Researcher: The target is a bacterial acyl-CoA-binding protein, with this sequence: MDIHQQFEQAQEQLNTLTTRPNNDMLLSLYSLFKQASEGDCTGTRPSAFSMAKFAKFTAWEKQAGRSAEECMEEYIDLVKRLVN

The starting minibinder is: GPLTVEEIIDEIDDILDRVIDNYDGDDFFFDNLDDEQIDDLADFLFDWMGIAFEDLFSGIDPDIVARLRERFKRKFRRFMRRRRQ

A model of the two together, with the target as the first chain:
Amino acid sequence: MDIHQQFEQAQEQLNTLTTRPNNDMLLSLYSLFKQASEGDCTGTRPSAFSMAKFAKFTAWEKQAGRSAEECMEEYIDLVKRLVN
Amino acid sequence: GPLTVEEIIDEIDDILDRVIDNYDGDDFFFDNLDDEQIDDLADFLFDWMGIAFEDLFSGIDPDIVARLRERFKRKFRRFMRRRRQ
């Protein structure tokens, strides 16, 4: 199974979880997904008063420069730990 | 002139209220939370305030910061319960 198929499978597995991952893990998964799917963070930084959006933007921004495949591998590894 | 401790606390309270008022509930990670998850999210957001507003808690007595955290969690829980789906 190639990396892109594994990445899509991991997304489906994440949707089957019955125990919610902690918030730091969710933020990591979000940032890896965005970097893998859309590349480097773009757009206007959200207001700090929209704290969830600010945190998400900041986490995505920190992934800048990483390749899609590198982020897919890390995403897949994190999901494997959550489902196993 | 320098702000008093009470003025700093009032400013922190204003920021906390604005963070709650601007919470965007369409975040797919944070929907359909139970009460324990709401409290965990409030702690997460409070910690992020220290990152987003550099110096927000700088120089404040840790016991005061702990009371502000509990105050934020109570306000956030009331807000989330009113909007619960």

Modeller: Every structure and outcome here reflects a computed view of the interface rather than a laboratory measurement.

Researcher: The first candidate changes binder Asp27 to Asn and Phe44 to Leu. Asp27, in a loop, grazes target Lys56, while Phe44, on helix 2, rests against target Asn23, Asp24 and Leu27. What happens?

Modeller: Predicted affinity is far lower, and no reliable binding arrangement emerges. Losing the aromatic ring may be responsible, though this pair alone cannot establish that. The starting design remains the baseline.

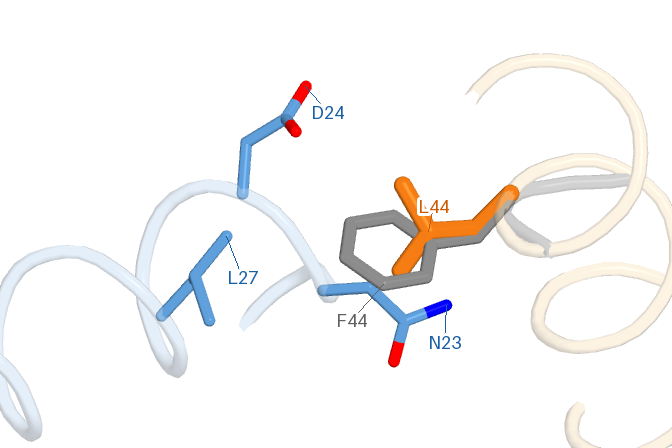
Phe44 to Leu, overlaid on the earlier pose near target Asn23, Asp24 and Leu27, with the old side chain gray, the new one orange and target residues blue. In every panel, a dashed line is a polar contact in that particular model; some don't hold up in repeat predictions, and the text doesn't count them.

Researcher: What about binder Val19 to Leu with Asp24 to Tyr? Val19, on helix 1, touches target Phe49 and Met51, and the loop residue Asp24 forms a salt bridge with target Lys53.

Modeller: This candidate is predicted to bind worse, and its placement is uncertain. Tyrosine cannot keep the salt bridge, and leucine may crowd the valine's site, so either could contribute.

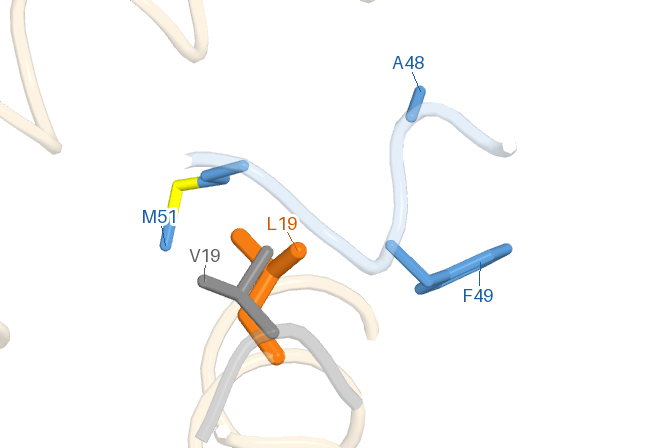
Val19 to Leu beside target Ala48, Phe49 and Met51.

Researcher: Next come binder Ala52 to Val and Phe53 to Asp. The alanine, on helix 2, meets target Met51 and Phe54; the phenylalanine, in the following loop, covers target Ala48, Phe49 and Met51.

Modeller: The predicted effect is negative, with no dependable pose. A carboxylate is probably a poor partner for that nonpolar patch, although the added bulk of valine could also matter.

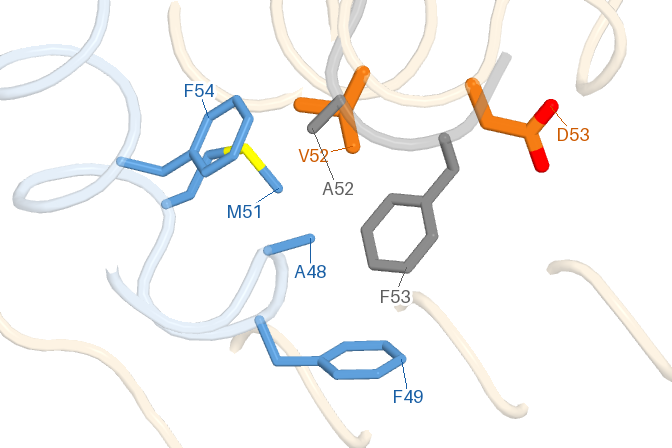
Ala52 to Val and Phe53 to Asp near target Ala48, Phe49, Met51 and Phe54.

Researcher: Suppose binder Ala52 to Leu, at that same site, accompanies Phe30 to Leu. Phe30 is a loop residue that only brushes target Arg20 and Ala52.

Modeller: Predicted affinity is about the same, so the baseline stays. Leu52 keeps the contacts with target Met51 and Phe54, and Leu30 grazes target Arg20. Binder Trp48 loses target Leu27, and binder Phe53 loses target Ala48. Position 52 seems to accept a larger nonpolar group.

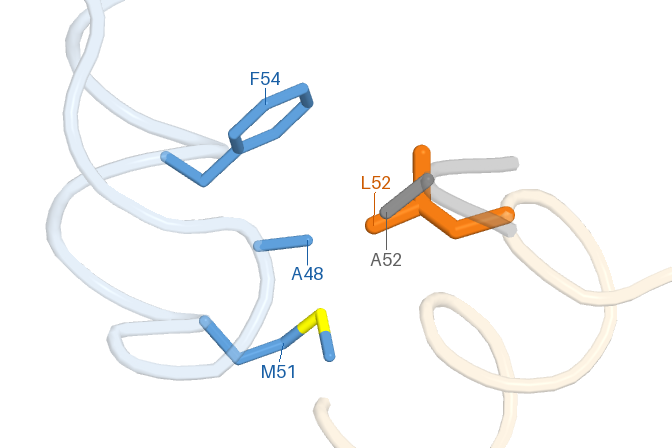
Ala52 to Leu beside target Ala48, Met51 and Phe54.

Researcher: How do binder Leu33 to Phe and Phe53 to Tyr fare? Leu33 lies in a loop against target Arg20, and Phe53 contacts target Ala48, Phe49 and Met51.

Modeller: They are level by the score and are not kept. Phe33 still meets target Arg20, and Tyr53 holds target Ala48 and Phe49 but not Met51. Binder Asp27 gains target Ala52 and Lys53, and binder Phe44 gains target Ala55, while binder Phe29 loses its backbone hydrogen bond to target Arg20. Gains and losses may cancel.

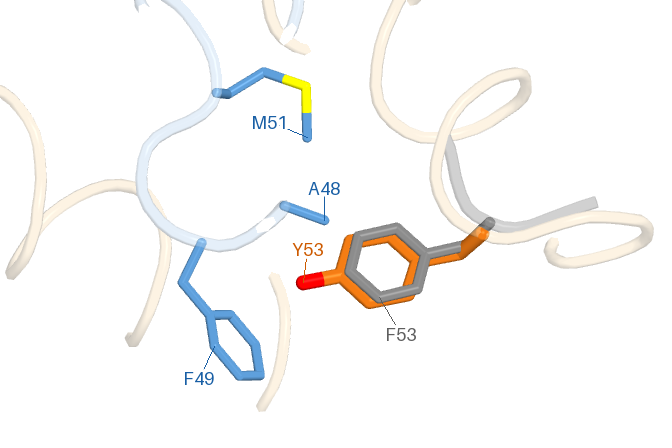
Phe53 to Tyr near target Ala48, Phe49 and Met51.

Researcher: And binder Asp27 to Ser, at the edge of target Lys56, with Phe44 to Met, against target Asn23, Asp24 and Leu27?

Modeller: That pair is far inferior by the score, and the binder cannot be placed with confidence. Methionine is hydrophobic, but its flexible chain may be a poor replacement for a flat ring. The serine's share is unresolved.

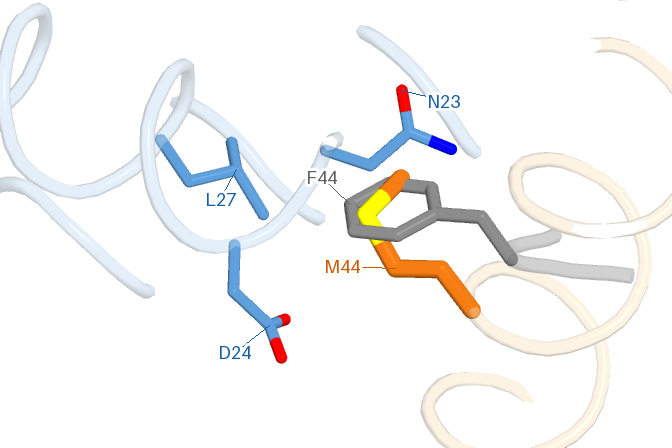
Phe44 to Met beside target Asn23, Asp24 and Leu27.

Researcher: Take binder Asp24 to Leu and Asp27 to Leu. The first aspartate pairs with target Lys53, and the second lightly touches target Lys56.

Modeller: Predicted affinity is lower, with no trustworthy arrangement to inspect. Removing negative charges near these lysines plausibly costs electrostatic attraction and leaves greasy side chains in a polar setting.

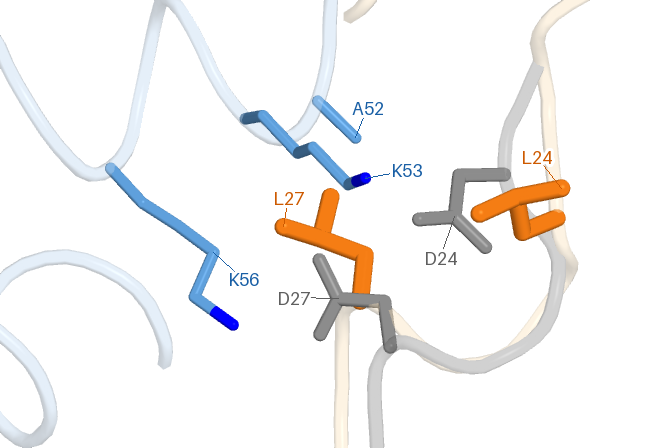
Asp24 to Leu and Asp27 to Leu near target Ala52, Lys53 and Lys56.

Researcher: What follows from binder Leu45 to Tyr and Ala52 to Glu? Both original helix 2 residues touch target Met51, and the alanine also reaches target Phe54.

Modeller: The design is predicted to bind worse, and its pose is unresolved. Both substitutions bring larger, more polar groups toward a hydrophobic surface, so either might be at fault.

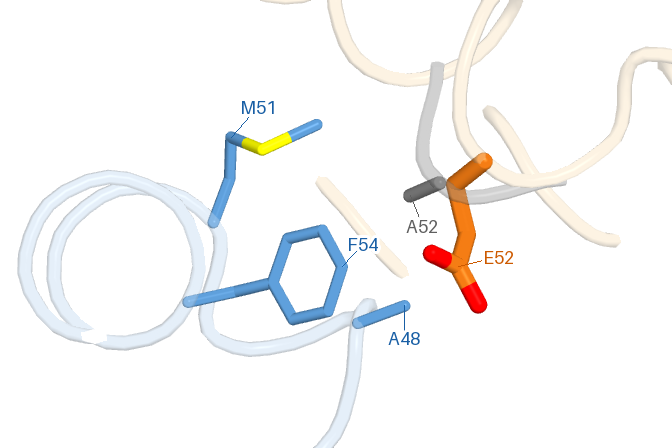
Ala52 to Glu beside target Ala48, Met51 and Phe54.

Researcher: On binder helix 1, Arg18 and Asn22 both lean on target Phe49. What about Arg18 to Trp with Asn22 to Met?

Modeller: The predicted effect is strongly negative, and no convincing complex appears. More hydrophobic side chains might seem suited to a phenylalanine, but perhaps these shapes fit poorly around it.

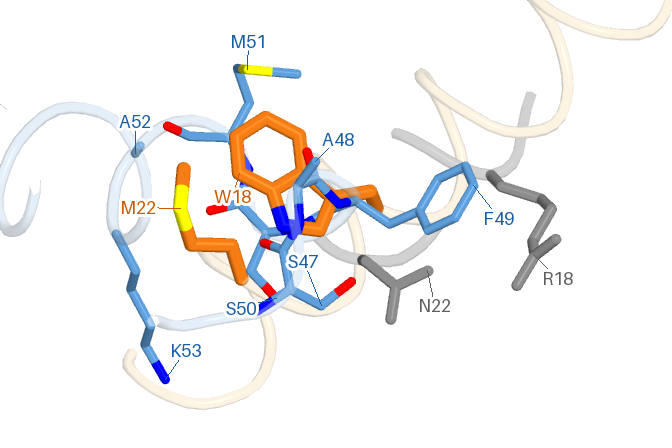
Arg18 to Trp and Asn22 to Met, overlaid on the earlier pose along target Ser47 through Lys53.

Researcher: And binder Asn22 to Phe alone, at that same contact with target Phe49?

Modeller: It is inferior by the score, without a reliable pose. Together with the methionine candidate, this suggests that a small polar residue suits position 22 better than a bulky nonpolar one.

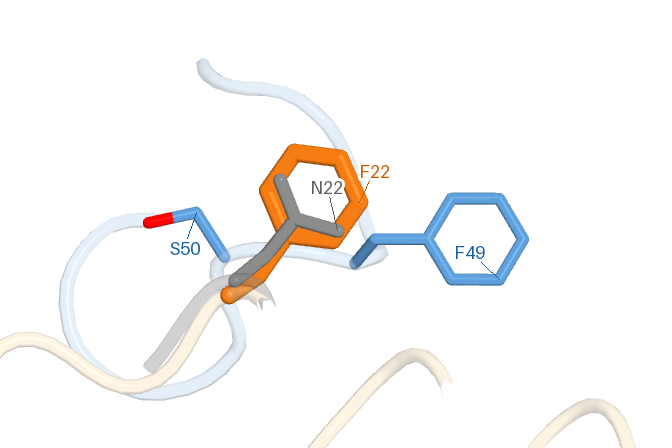
Asn22 to Phe near target Phe49 and Ser50.

Researcher: Consider binder Phe28 to Trp and Trp48 to Ile. The loop residue Phe28 touches target Tyr30, while Trp48, on helix 2, spans target Leu27, Met51, Phe54, Ala55 and Thr58.

Modeller: Predicted affinity hardly changes, and the baseline stands. Ile48 reaches only target Met51 and Phe54, while Trp28 lies against target Leu27 and Lys56. Binder Asp24 gains target Ser50 and Ala52, hydrogen bonding to the latter's backbone. Binder Phe29 loses its hydrogen bond to target Arg20, and binder Leu45 loses target Met51. The new loop contacts may offset the smaller helix footprint.

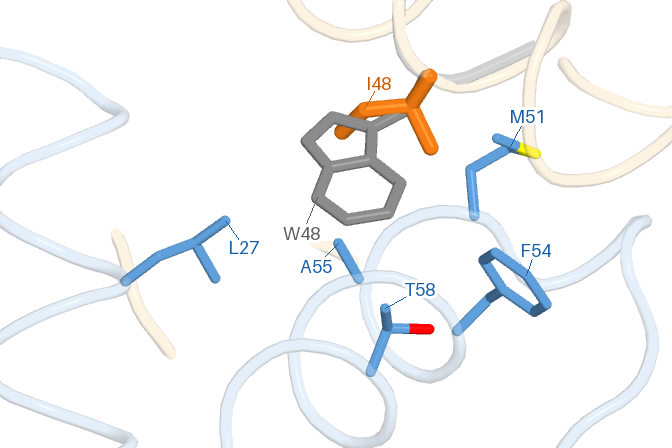
Trp48 to Ile among target Leu27, Met51, Phe54, Ala55 and Thr58.

Researcher: What does binder Phe44 to Lys do by itself, where the ring meets target Asn23, Asp24 and Leu27?

Modeller: It is predicted to bind far worse, with no settled placement. Lysine could in principle pair with target Asp24, but the ring's packing appears to matter more.

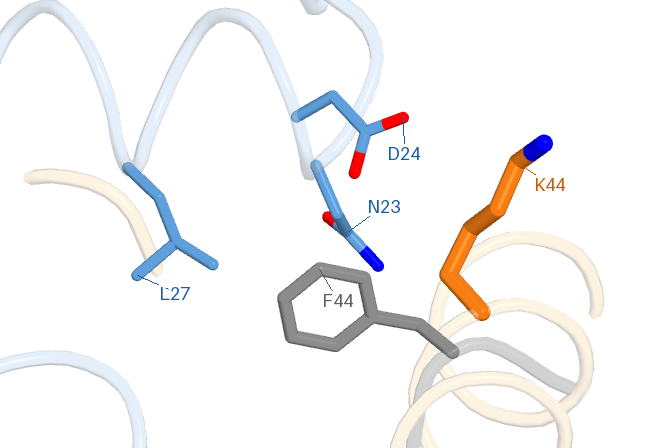
Phe44 to Lys beside target Asn23, Asp24 and Leu27.

Researcher: Next are binder Val19 to Ile and Phe30 to Tyr. The valine contacts target Phe49 and Met51; the phenylalanine skims target Arg20 and Ala52.

Modeller: The predicted effect is neutral, so neither is adopted. Ile19 retains only target Met51, while Tyr30 settles against target Ala52. A small loss at one site may balance a gain at the other.

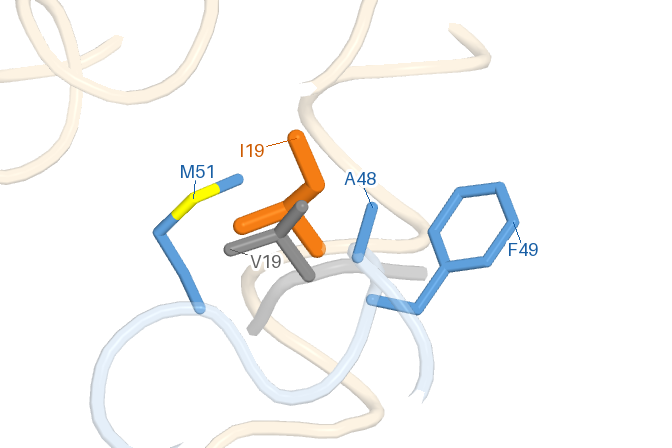
Val19 to Ile near target Ala48, Phe49 and Met51.

Researcher: What about binder Phe44 to Leu alone, again facing target Asn23, Asp24 and Leu27?

Modeller: Predicted affinity is much lower, and the pose is uncertain, even with binder Asp27 intact. Since the leucine, methionine and lysine candidates all fall sharply, this site probably needs the ring's breadth and shape as well as its hydrophobicity.

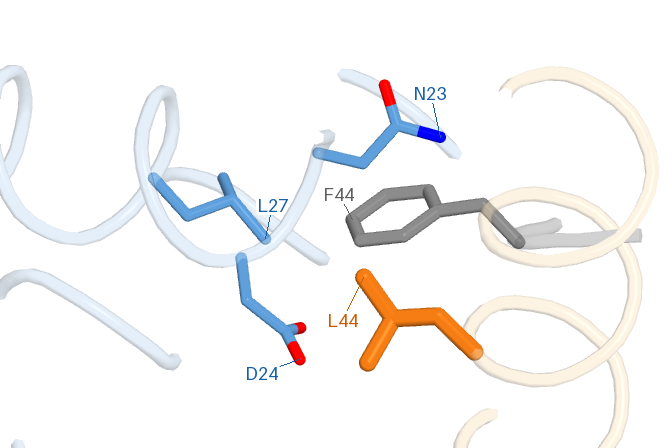
Phe44 to Leu beside target Asn23, Asp24 and Leu27.

Researcher: And binder Ala52 to Gln, where the methyl group touches target Met51 and Phe54?

Modeller: That is far inferior by the score and gives no dependable complex. Leucine is tolerated here in a paired candidate, so polarity against a nonpolar surface is a likelier cause than size alone.

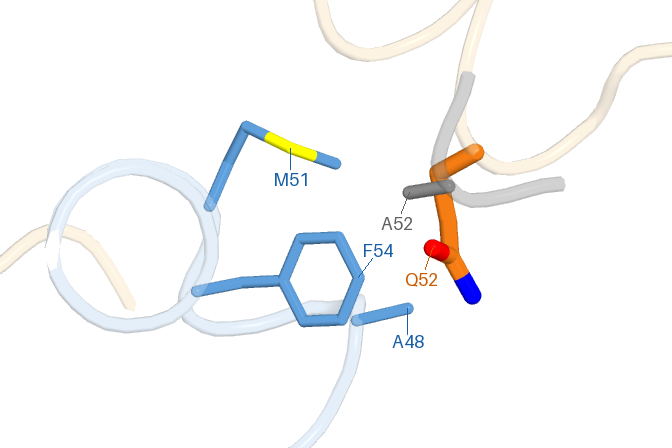
Ala52 to Gln near target Ala48, Met51 and Phe54.

Researcher: On binder helix 2, Gln37 rests on target Arg20, and Asp40 makes a backbone hydrogen bond with target Asn23. How do Gln37 to Glu and Asp40 to Gln fare?

Modeller: This candidate is predicted to bind better and becomes the baseline. Both contacts persist, and binder Ala52 gains target Ala48. Moving the negative charge to position 37 may complement the target arginine, although no salt bridge appears and neither substitution can be credited separately.

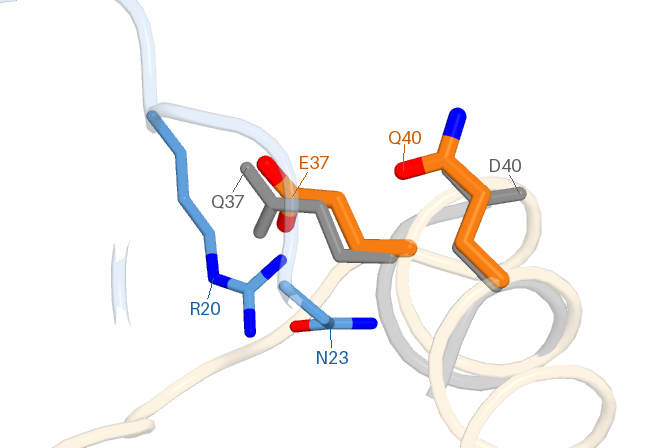
Gln37 to Glu and Asp40 to Gln beside target Arg20 and Asn23.

Researcher: From that baseline, what about binder Asp55 to Glu? The aspartate sits on helix 3 and has no lasting contact with the target.

Modeller: Predicted affinity is higher, and the substitution is carried forward. Glu55 makes no consistent contact either, and binder Ala52 loses target Ala48 again. The contacts do not explain this gain.

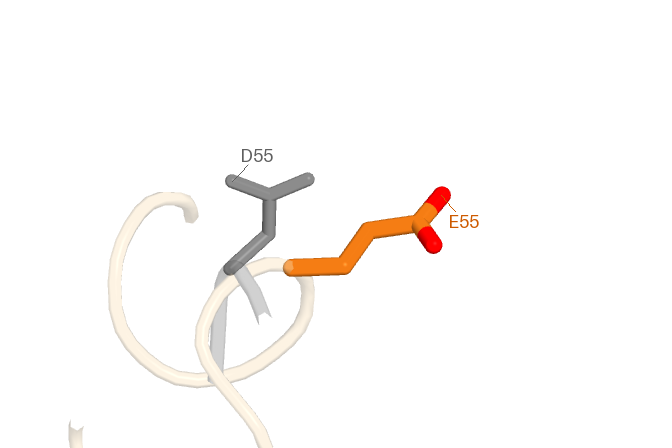
Asp55 to Glu, with no target residue near enough to be drawn.

Researcher: Now take binder Ile15 to Val and Phe30 to Gly. Ile15, on helix 1, touches target Phe49, and in this baseline Phe30 lies against target Arg20.

Modeller: The predicted effect is positive, so both join the baseline. Val15 keeps target Phe49, Gly30 has no stable contact, and binder Phe44 regains target Asp24. Glycine may let the loop settle more comfortably, or valine may fit better; the pair leaves this open.

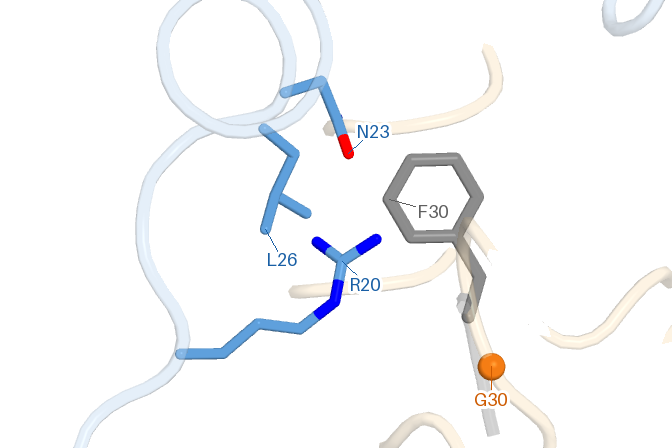
Phe30 to Gly near target Arg20, Asn23 and Leu26.

Researcher: What happens with binder Leu33 to Ile, where the leucine rests against target Arg20?

Modeller: It is predicted to bind worse, so leucine stays. Ile33 still touches target Arg20, leaving no obvious explanation in the contacts. Branching closer to the backbone might suit this loop less well.

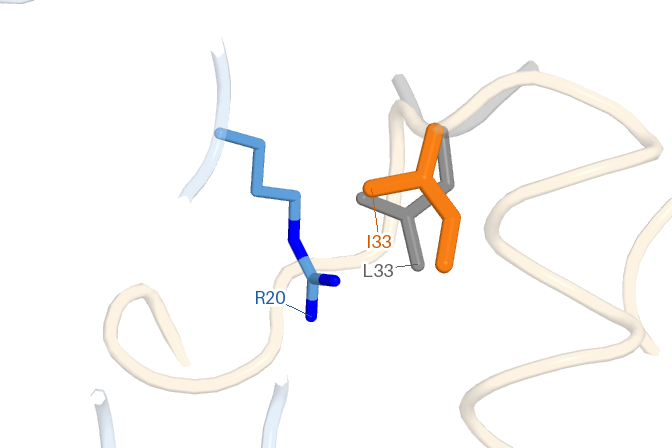
Leu33 to Ile beside target Arg20.

Researcher: Which design is best overall?

Modeller: The one carrying Ile15 to Val, Phe30 to Gly, Gln37 to Glu, Asp40 to Gln and Asp55 to Glu. Its predicted affinity is far higher than the starting design's, and its interface is modelled with confidence.

Its sequence is: GPLTVEEIIDEIDDVLDRVIDNYDGDDFFGDNLDDEEIDQLADFLFDWMGIAFEELFSGIDPDIVARLRERFKRKFRRFMRRRRQ

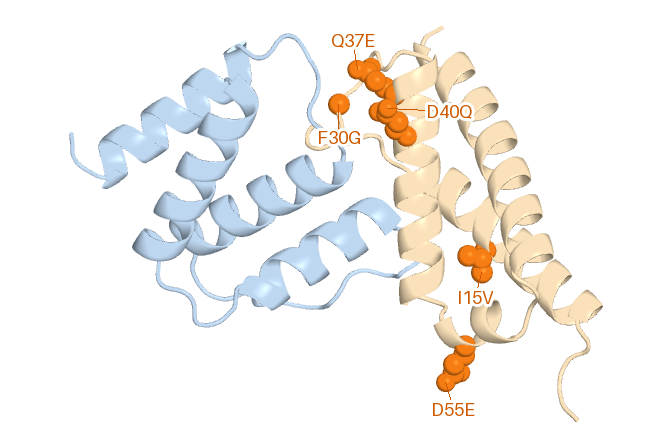
The whole final complex, with the target pale blue, the binder pale orange and side chains that differ from the start as orange spheres.

Researcher: So what does this target want from a binder?

Modeller: The predictions favor a largely nonpolar cover over target Phe49, Met51 and Phe54, supplied by binder Val15, Val19, Leu45, Trp48, Met49, Ala52 and Phe53, with Arg18 and Asn22 alongside. The clearest preference is for binder Phe44 against target Asn23, Asp24 and Leu27. Binder position 52 does best when nonpolar, and 53 with a ring. Trp48 makes broad contact, though isoleucine is tolerated together with Trp28.

Around that core, the favored design pairs binder Asp24 and Asp26 with target Lys53 and Lys56, and lays binder Phe28 on target Leu26, Leu27, Tyr30 and Lys56. Binder Phe29, Leu33 and Glu37 surround target Arg20, while binder Gln40 keeps the backbone hydrogen bond with target Asn23. Binder position 30 needs no ring.

On the binder, the predictions argue against leucine or lysine at 44, polar groups at 52, a bulky hydrophobe at 22 and isoleucine at 33. On the weaker evidence of paired substitutions, they also disfavor methionine at 44, aspartate at 53 and losing the acid at 24.